# Mutation rounds on a minibinder against lex-1

Target, lipooligosaccharide biosynthesis protein lex-1 from Morganellaceae (possibly one domain of it): MIVFIINLKESSERRMKMQAQLDKTKLKYEFINAVNGKNLSDTELKKATHDYPNCMLTKGEIGCALSHLSIYKKMANENIEQALVLEDDAILPHNIEDIISQIKFFDKIRKPNIFLLSKIDSYIKNQNLNDNIFKVYQAIGSHAYVINVKAAKNIIKIQSPIKYESDMWRYFRYFNCANIYGHIPTLVISDDESKLNSSLEEGRAPLLKARERYRSNLKKMFKNYQYYRIRDMLLKKFYFTIKENIE

Starting minibinder: QRASSDDFDLEEMERRLDRLEEDLRRSGRHFFDDDDDDAARSLRRFLRDAGFSDEQIAMMLAAWLYYKAQ

Modelled complex:
Amino acid sequence: MIVFIINLKESSERRMKMQAQLDKTKLKYEFINAVNGKNLSDTELKKATHDYPNCMLTKGEIGCALSHLSIYKKMANENIEQALVLEDDAILPHNIEDIISQIKFFDKIRKPNIFLLSKIDSYIKNQNLNDNIFKVYQAIGSHAYVINVKAAKNIIKIQSPIKYESDMWRYFRYFNCANIYGHIPTLVISDDESKLNSSLEEGRAPLLKARERYRSNLKKMFKNYQYYRIRDMLLKKFYFTIKENIE
Amino acid sequence: QRASSDDFDLEEMERRLDRLEEDLRRSGRHFFDDDDDDAARSLRRFLRDAGFSDEQIAMMLAAWLYYKAQ
């Protein structure tokens, strides 16, 4: 399994820290130059992003989504069946190779699958693969996950042009882009998670409710949106959702 | 134009589901955890008594069967 690390070209210190972690492993890895959304022109942003600037996505969020999308396109174009995707602030556990071997065992490559190594917010009861691998209902964070090419191709369709942040796992699940799994306890934390969350989250905090309404209305673009909505209501209310307060 | 007859009031459906969830929790019933054919017939009647239309019930049962097949 190849590892792709998203890293801004100018962030040499983060790149060196990631190299030091990966060089302790037998994993093959490649750095992917992150898209800096602040360097995109308005014409480029409008072309890359659905309904820009009205979409309520920041330039940073668009850049991040384009960076992850570039990996998915690379996987599809080069027939890369499965990859570990990291952001450059990920802190890898010592047993990362064992974790990846376990994920390779569960990943039925003929199905679109994503395995989150970052924290999850909630999971679907009675659909876990083992004592530690759960089917995700909701999670935020895209700094560490395994994705197969079927899932990558499905997300390309949704995100061309960009409609959502790279870590909108709930909606990628909702639209059947992938089966999304996660691990409890959390396997990979972010070294700079508070700084990253501050720079993206604080700039958007007053608009969070308006953004949720906008994103919910985008669901109407799908032919079967009423069925998907009813299905998710039942899942959330009755069937298999455990909400955990991860504060 | 008038709202399409094919479009459900999903906010009203969600409010009804909230009341239904509370009623089930209070009564100790677990229809949505059952996966036999008797559960499906009982669930259909229960949803009808809760005021859902036949079209809404059909989609809700389809969703229930989808999750049971997972």

The site centers on a target helix spanning Y225 to K236 and the loop after it. Binder helix 1 lies along target I230, M233, L234 and F238, with salt bridges to R229 and K237, while helix 3 meets Y227, R231, L235 and Y239. Residues numbered up to 70 here are the binder's, and higher numbers are the target's.

None of these binders has been made or assayed, and all structures and binding effects are predictions. Each round mutates the template, the best design so far, and is compared with it. Mutations come in sets, so individual causes can only be inferred.

Round 1. L10E/L17D/A63R/Q70N is predicted to impair binding severely. The model cannot place the variant reliably. In the template, L10 and L17 of helix 1 cover target I230, M233, L234 and F238 between them, so carboxylates here would probably be buried against nonpolar surface. A63R also puts a positive charge beside target R231.

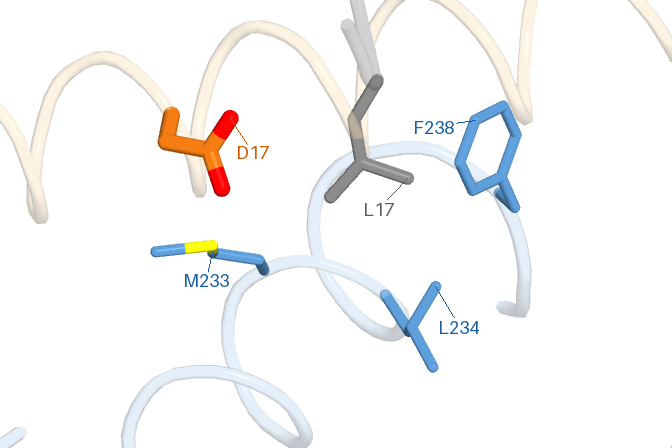
L17D overlaid on the template pose by target M233, L234 and F238, with the old side chain gray, the new one orange and target residues blue. The close-ups each come from a single predicted structure, whose polar contacts are dashed; the discussion ignores those that don't recur across predictions.

Round 2. With D18E/D33P/A63Y/Y67F, computed binding goes down sharply. No dependable complex emerges. Y67F removes the hydroxyl that can hydrogen-bond to the target R231 backbone, and A63Y may crowd that same arginine. D18E keeps the charge that pairs with target K237, and D33 has no regular contact to lose.

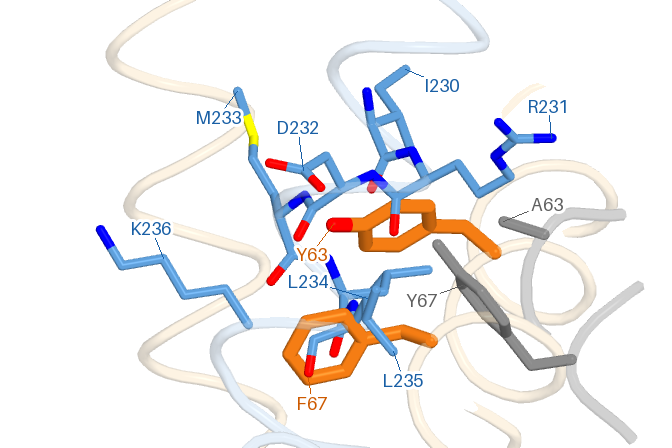
Y67F and A63Y overlaid on the template pose, with target I230 through K236.

Round 3. M13W/L20Q/E21Q/A63T is a much poorer predicted binder. Its position on the target is uncertain. Template L20 and E21 both rest against target F238, and glutamine at 20 offers that ring a less hydrophobic partner. Tryptophan may be too large for the place M13 fills over target I230.

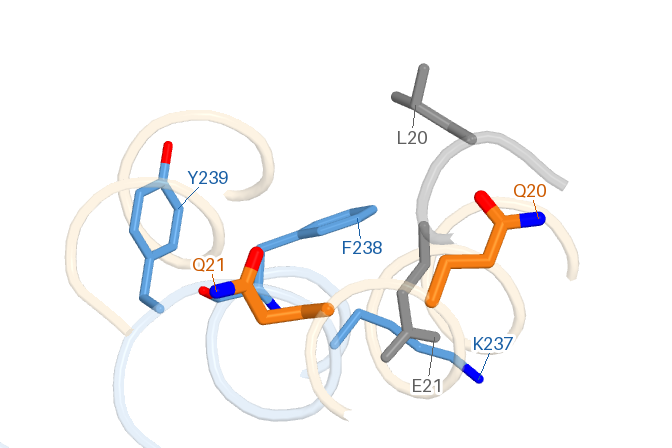
L20Q and E21Q overlaid on the template pose, near target K237, F238 and Y239.

Round 4. D6A/F8R/W64Y/Y66L is far less likely to bind, by the model. The docking is unresolved. F8R trades a ring lying on target I230 for a charged side chain, a plausible cost. In helix 3, the mutations shrink the residues that meet target Y239 (W64) and R231 (Y66).

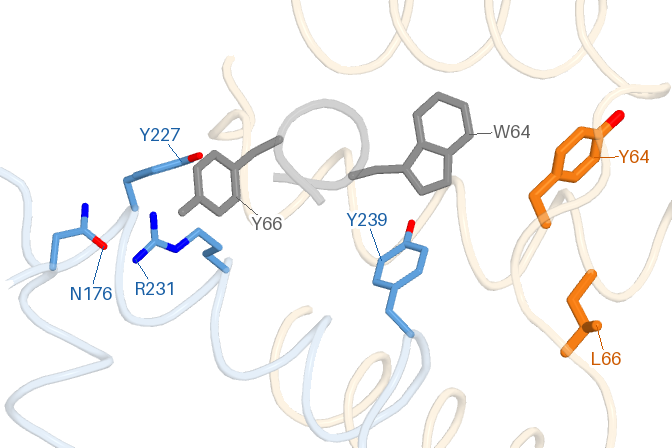
Y66L and W64Y overlaid on the template pose, with target N176, Y227, R231 and Y239.

Round 5. F8L/L10Y/L24W/K68Y is predicted to bind much worse. No trustworthy arrangement is found. Template F8 and L10 share target I230, and L24 touches F238. The replacements remain largely hydrophobic, so shape may be the trouble, with larger rings at 10 and 24 and a smaller group at 8.

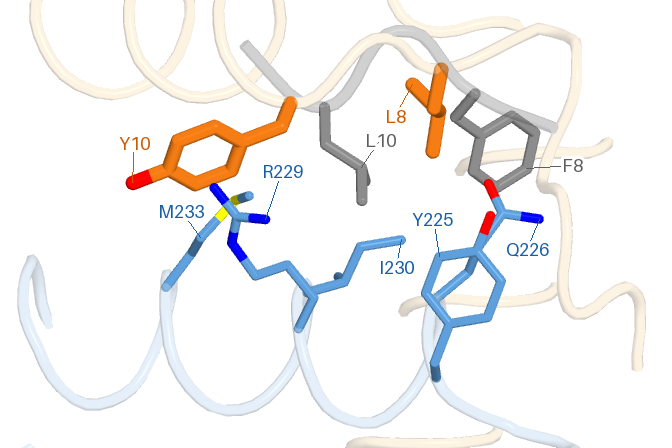
L10Y and F8L overlaid on the template pose, beside target Y225, Q226, R229, I230 and M233.

Round 6. Computed binding goes down steeply for D7Y/L17T/E21A/L24M. The model settles on no clear binding mode. L17, E21 and L24 line one face of helix 1, and each contacts target F238. Shortening 17 and 21 probably leaves that ring and its neighbors poorly covered.

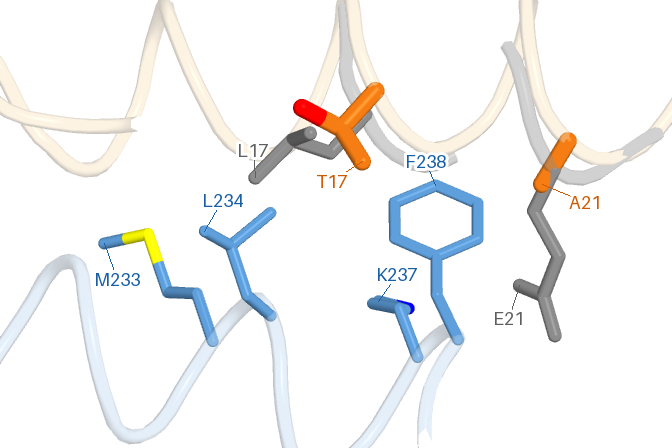
L17T and E21A overlaid on the template pose, with target M233, L234, K237 and F238.

Round 7. A62F/W64F/Y66D/Y67L is predicted to improve binding greatly and becomes the template. All these mutations lie in helix 3. F62 rests on target Y227, which alanine only grazed. Where Y66 simply leaned on target R231, D66 forms a salt bridge with it and a hydrogen bond to Y227. L67 gives up the tyrosine's backbone hydrogen bond but extends its contacts from R231 and L235 to L234 and F240. F64 loses the Y239 contact, while binder M60 gains I230. Better matching of both charge and nonpolar surface plausibly explains the gain.

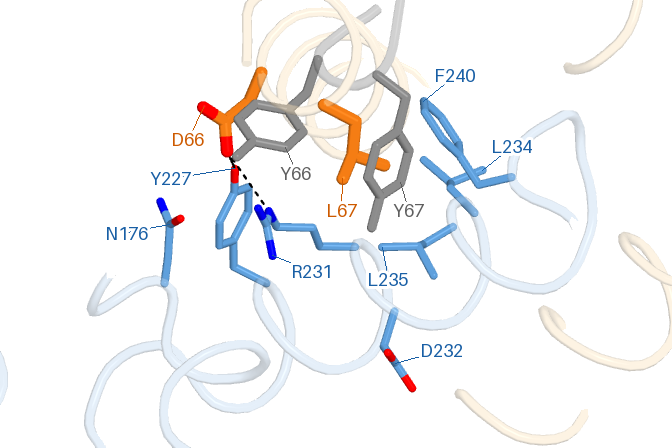
Y67L and Y66D among target N176, Y227, R231, L234, L235 and F240.

Round 8. F8H/E21R/R29F/F32Y is a far poorer predicted binder. H8 loses both the backbone hydrogen bond to target Q226 and the contact with I230, which may loosen this end of the interface. R21 keeps the K237 and F238 contacts and bonds to the K237 backbone, but brings like charges together. Y32 shifts from target Y239 to N126, and position 29 stays unengaged. Elsewhere, binder D7 gains target K220 and F64 gains Y239, while M60 leaves L234.

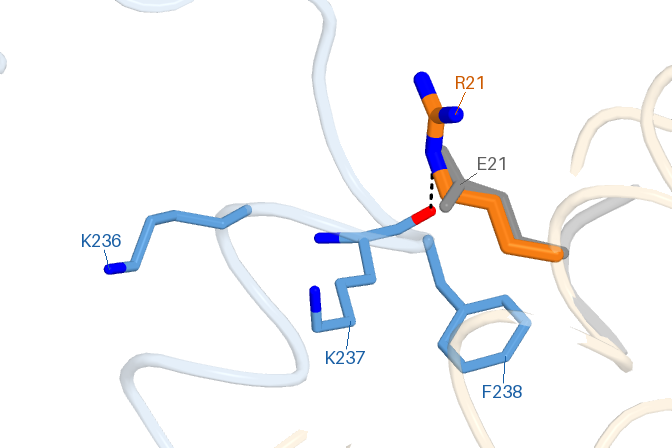
E21R beside target K236, K237 and F238.

Round 9. F31V/A63V/L67W/Q70D is predicted to bind worse. V63 adds target I230 and L234 to alanine's Y227 and R231 contacts. However, loop residue 31 exchanges its hold on Y239, including a backbone hydrogen bond, for contact with F238. W67 keeps L235 and reaches Y239 but leaves R231, L234 and F240, and D70 lacks the glutamine's hydrogen bonds to K135, N176 and R231. The F8–I230, L24–F238 and D66–R231 pairings also disappear. These losses seem to outweigh the added packing.

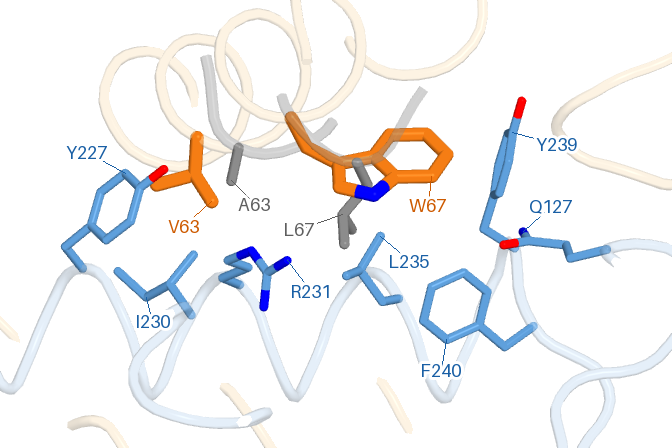
L67W and A63V with target Y227, I230, R231, L235, Y239 and F240.

Round 10. E14D/H30P/M59A/Q70E is predicted to impair binding heavily. The complex is too uncertain to read. M59A removes a side chain spanning target Y227 and I230, and proline may distort the loop where H30 makes a backbone hydrogen bond to Y239. Q70E changes a hydrogen-bonding amide into an acid, whereas E14D retains the charge facing target R229.

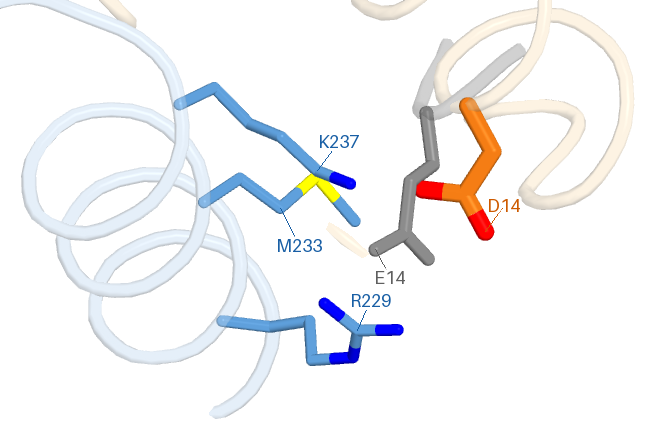
E14D overlaid on the template pose, near target R229, M233 and K237.

Round 11. By the model, F8W/E14M/F31M/D66F is much less likely to bind. It has no reliable placement. Removing the acids at 14 and 66 rules out their salt bridges to target R229 and R231, a likely penalty. The rings that meet target I230 (F8) and Y239 (F31) are replaced as well.

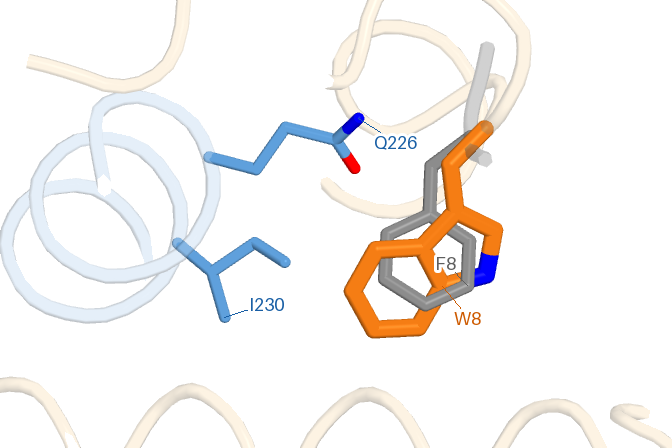
F8W overlaid on the template pose, by target Q226 and I230.

Round 12. For F8L/D18L/E21S/L67W, computed binding goes down markedly. The predicted pose is unreliable. D18L and E21S strip away the acids around target K237, including its salt-bridge partner. As in round 9, tryptophan may fit badly where L67 nestles among target R231, L234, L235 and F240.

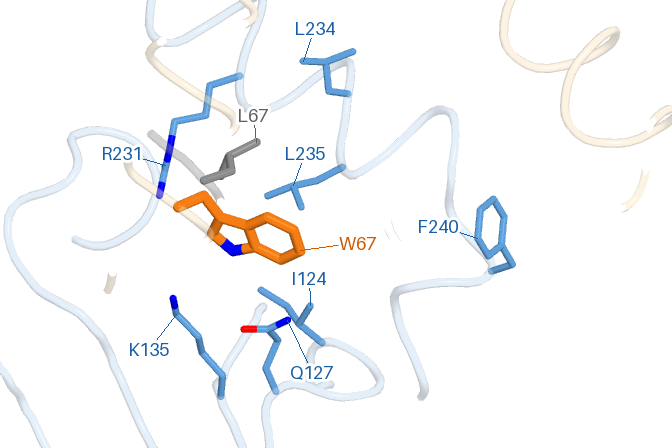
L67W with target Q127, K135, R231, L234, L235 and F240.

Round 13. L17Y/R29L/A63D/D66Y is predicted to bind far worse. The model finds no convincing fit. Tyrosine may overfill the space L17 occupies between target M233, L234 and F238. A63D places a charge in a tight helix-to-helix contact, and D66Y gives up the carboxylate that engages target Y227 and R231.

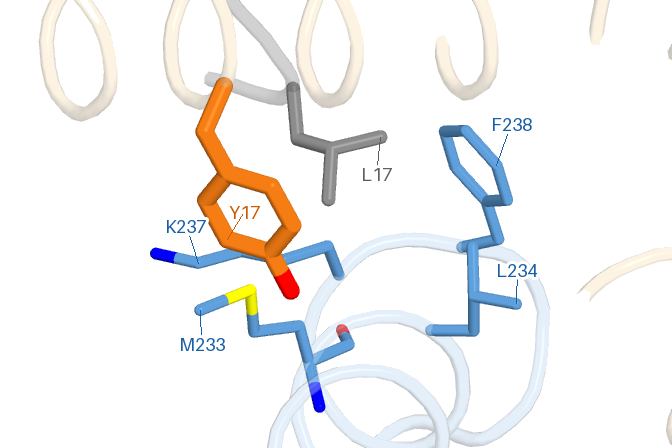
L17Y overlaid on the template pose, against target M233, L234, K237 and F238.

Round 14. D18W/L24M/R29K/D66L makes a much poorer predicted binder. Its docking remains undefined. Hydrophobic side chains replace the aspartates paired with target K237 and R231, probably leaving those charges unsatisfied. L24M, beside F238, and R29K, with no regular contact, are milder changes.

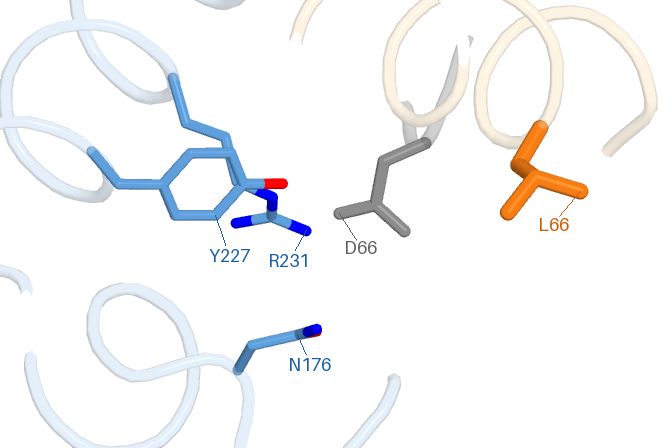
D66L overlaid on the template pose, near target N176, Y227 and R231.

Round 15. E11D/E14D/F32Y/A63V is a better predicted binder and takes over as the template. D11 forms a salt bridge to target R229 where glutamate had no lasting contact. D14 keeps R229 and M233 and adds a bridge to K237. V63 again extends to I230 and L234, Y32 stays on Y239, and binder F31 gains F238. Binder M60 leaves I230 and L234, and D66 loses its R231 bridge. E14D, F32Y and A63V each appeared earlier in a losing set, so their value may depend on the accompanying mutations.

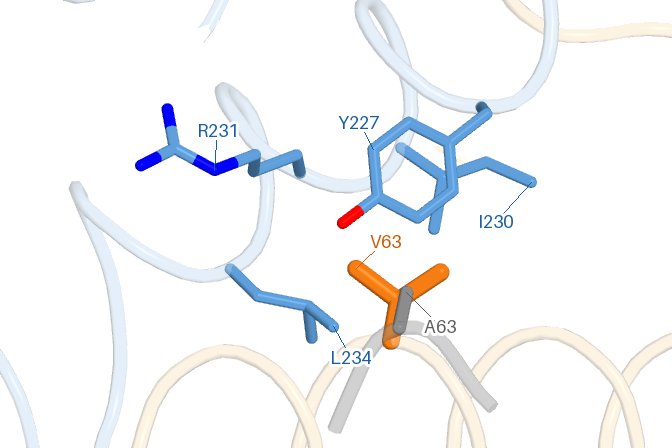
A63V among target Y227, I230, R231 and L234.

Round 16. Q1F/D14M/D66V/K68W is predicted to impair binding strongly. No well-defined complex results. Methionine cannot reproduce the D14 bridges to target R229 and K237. D66V and K68W remove side chains that hydrogen-bond to target Y227 and Y239, so lost polar pairing is a reasonable explanation.

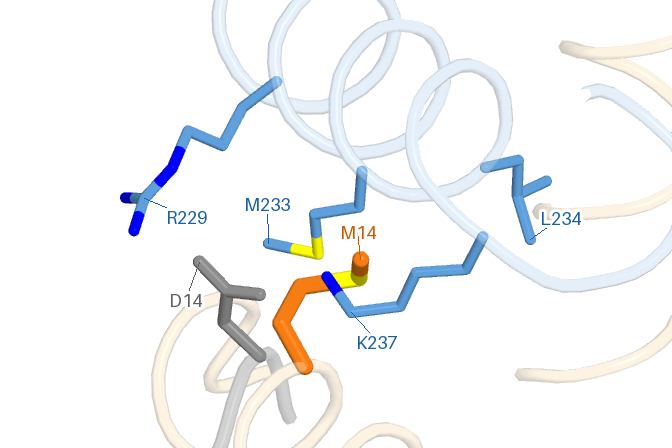
D14M overlaid on the template pose, with target R229, M233, L234 and K237.

Round 17. The model rates Q1N/L17A/F31N/L43M far less likely to bind. Where it would sit is unclear. Template L17, F31 and L43 converge on target F238 from helix 1, the loop and helix 2. Alanine and asparagine probably leave much of that ring exposed, while Q1 is only marginally involved.

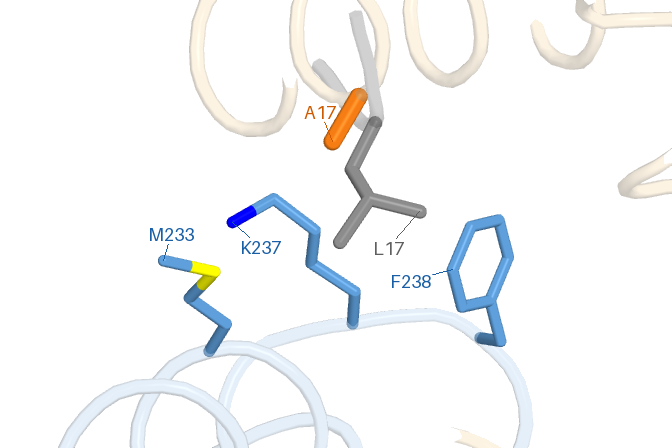
L17A overlaid on the template pose, by target M233, K237 and F238.

The best design comes from round 15 and carries E11D/E14D/F32Y/A62F/A63V/W64F/Y66D/Y67L. It is predicted to bind far better than the start, with a confidently modelled interface.

Final sequence: QRASSDDFDLDEMDRRLDRLEEDLRRSGRHFYDDDDDDAARSLRRFLRDAGFSDEQIAMMLFVFLDLKAQ

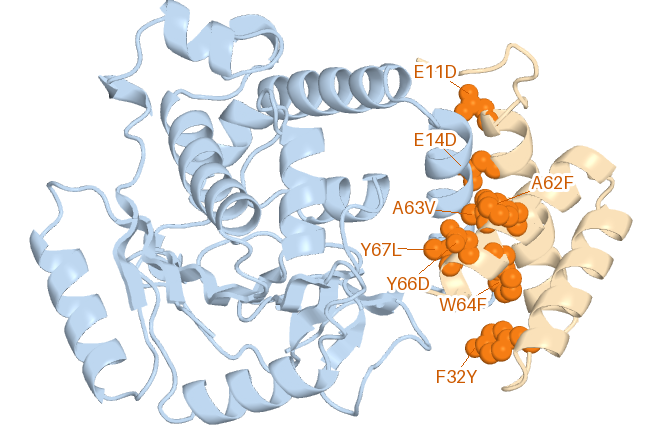
The whole final complex, with the target pale blue, the binder pale orange and side chains that differ from the start as orange spheres.

For this target, the predictions favor a closely fitted hydrophobic face bordered by acids. Binder F8, L10, M13 and M59 cover target I230, while L17, L20, L24, F31 and L43 surround F238. In helix 3, they favor an aromatic at 62 against Y227, a small nonpolar side chain at 63, and leucine at 67 against L235 and F240, with Y32 and F64 meeting Y239. Acids at 11, 14 and 18 pair with target R229 and K237, and D66, K68 and Q70 supply hydrogen bonds to Y227, Y239 and R231.

The predictions disfavor sets that replace F8 or L17, put charge or bulk at 10 or 63, place tryptophan at 67, or turn the acids at 14, 18 or 66 into hydrophobic residues. No mutation was tried alone, so these preferences apply most securely in combination.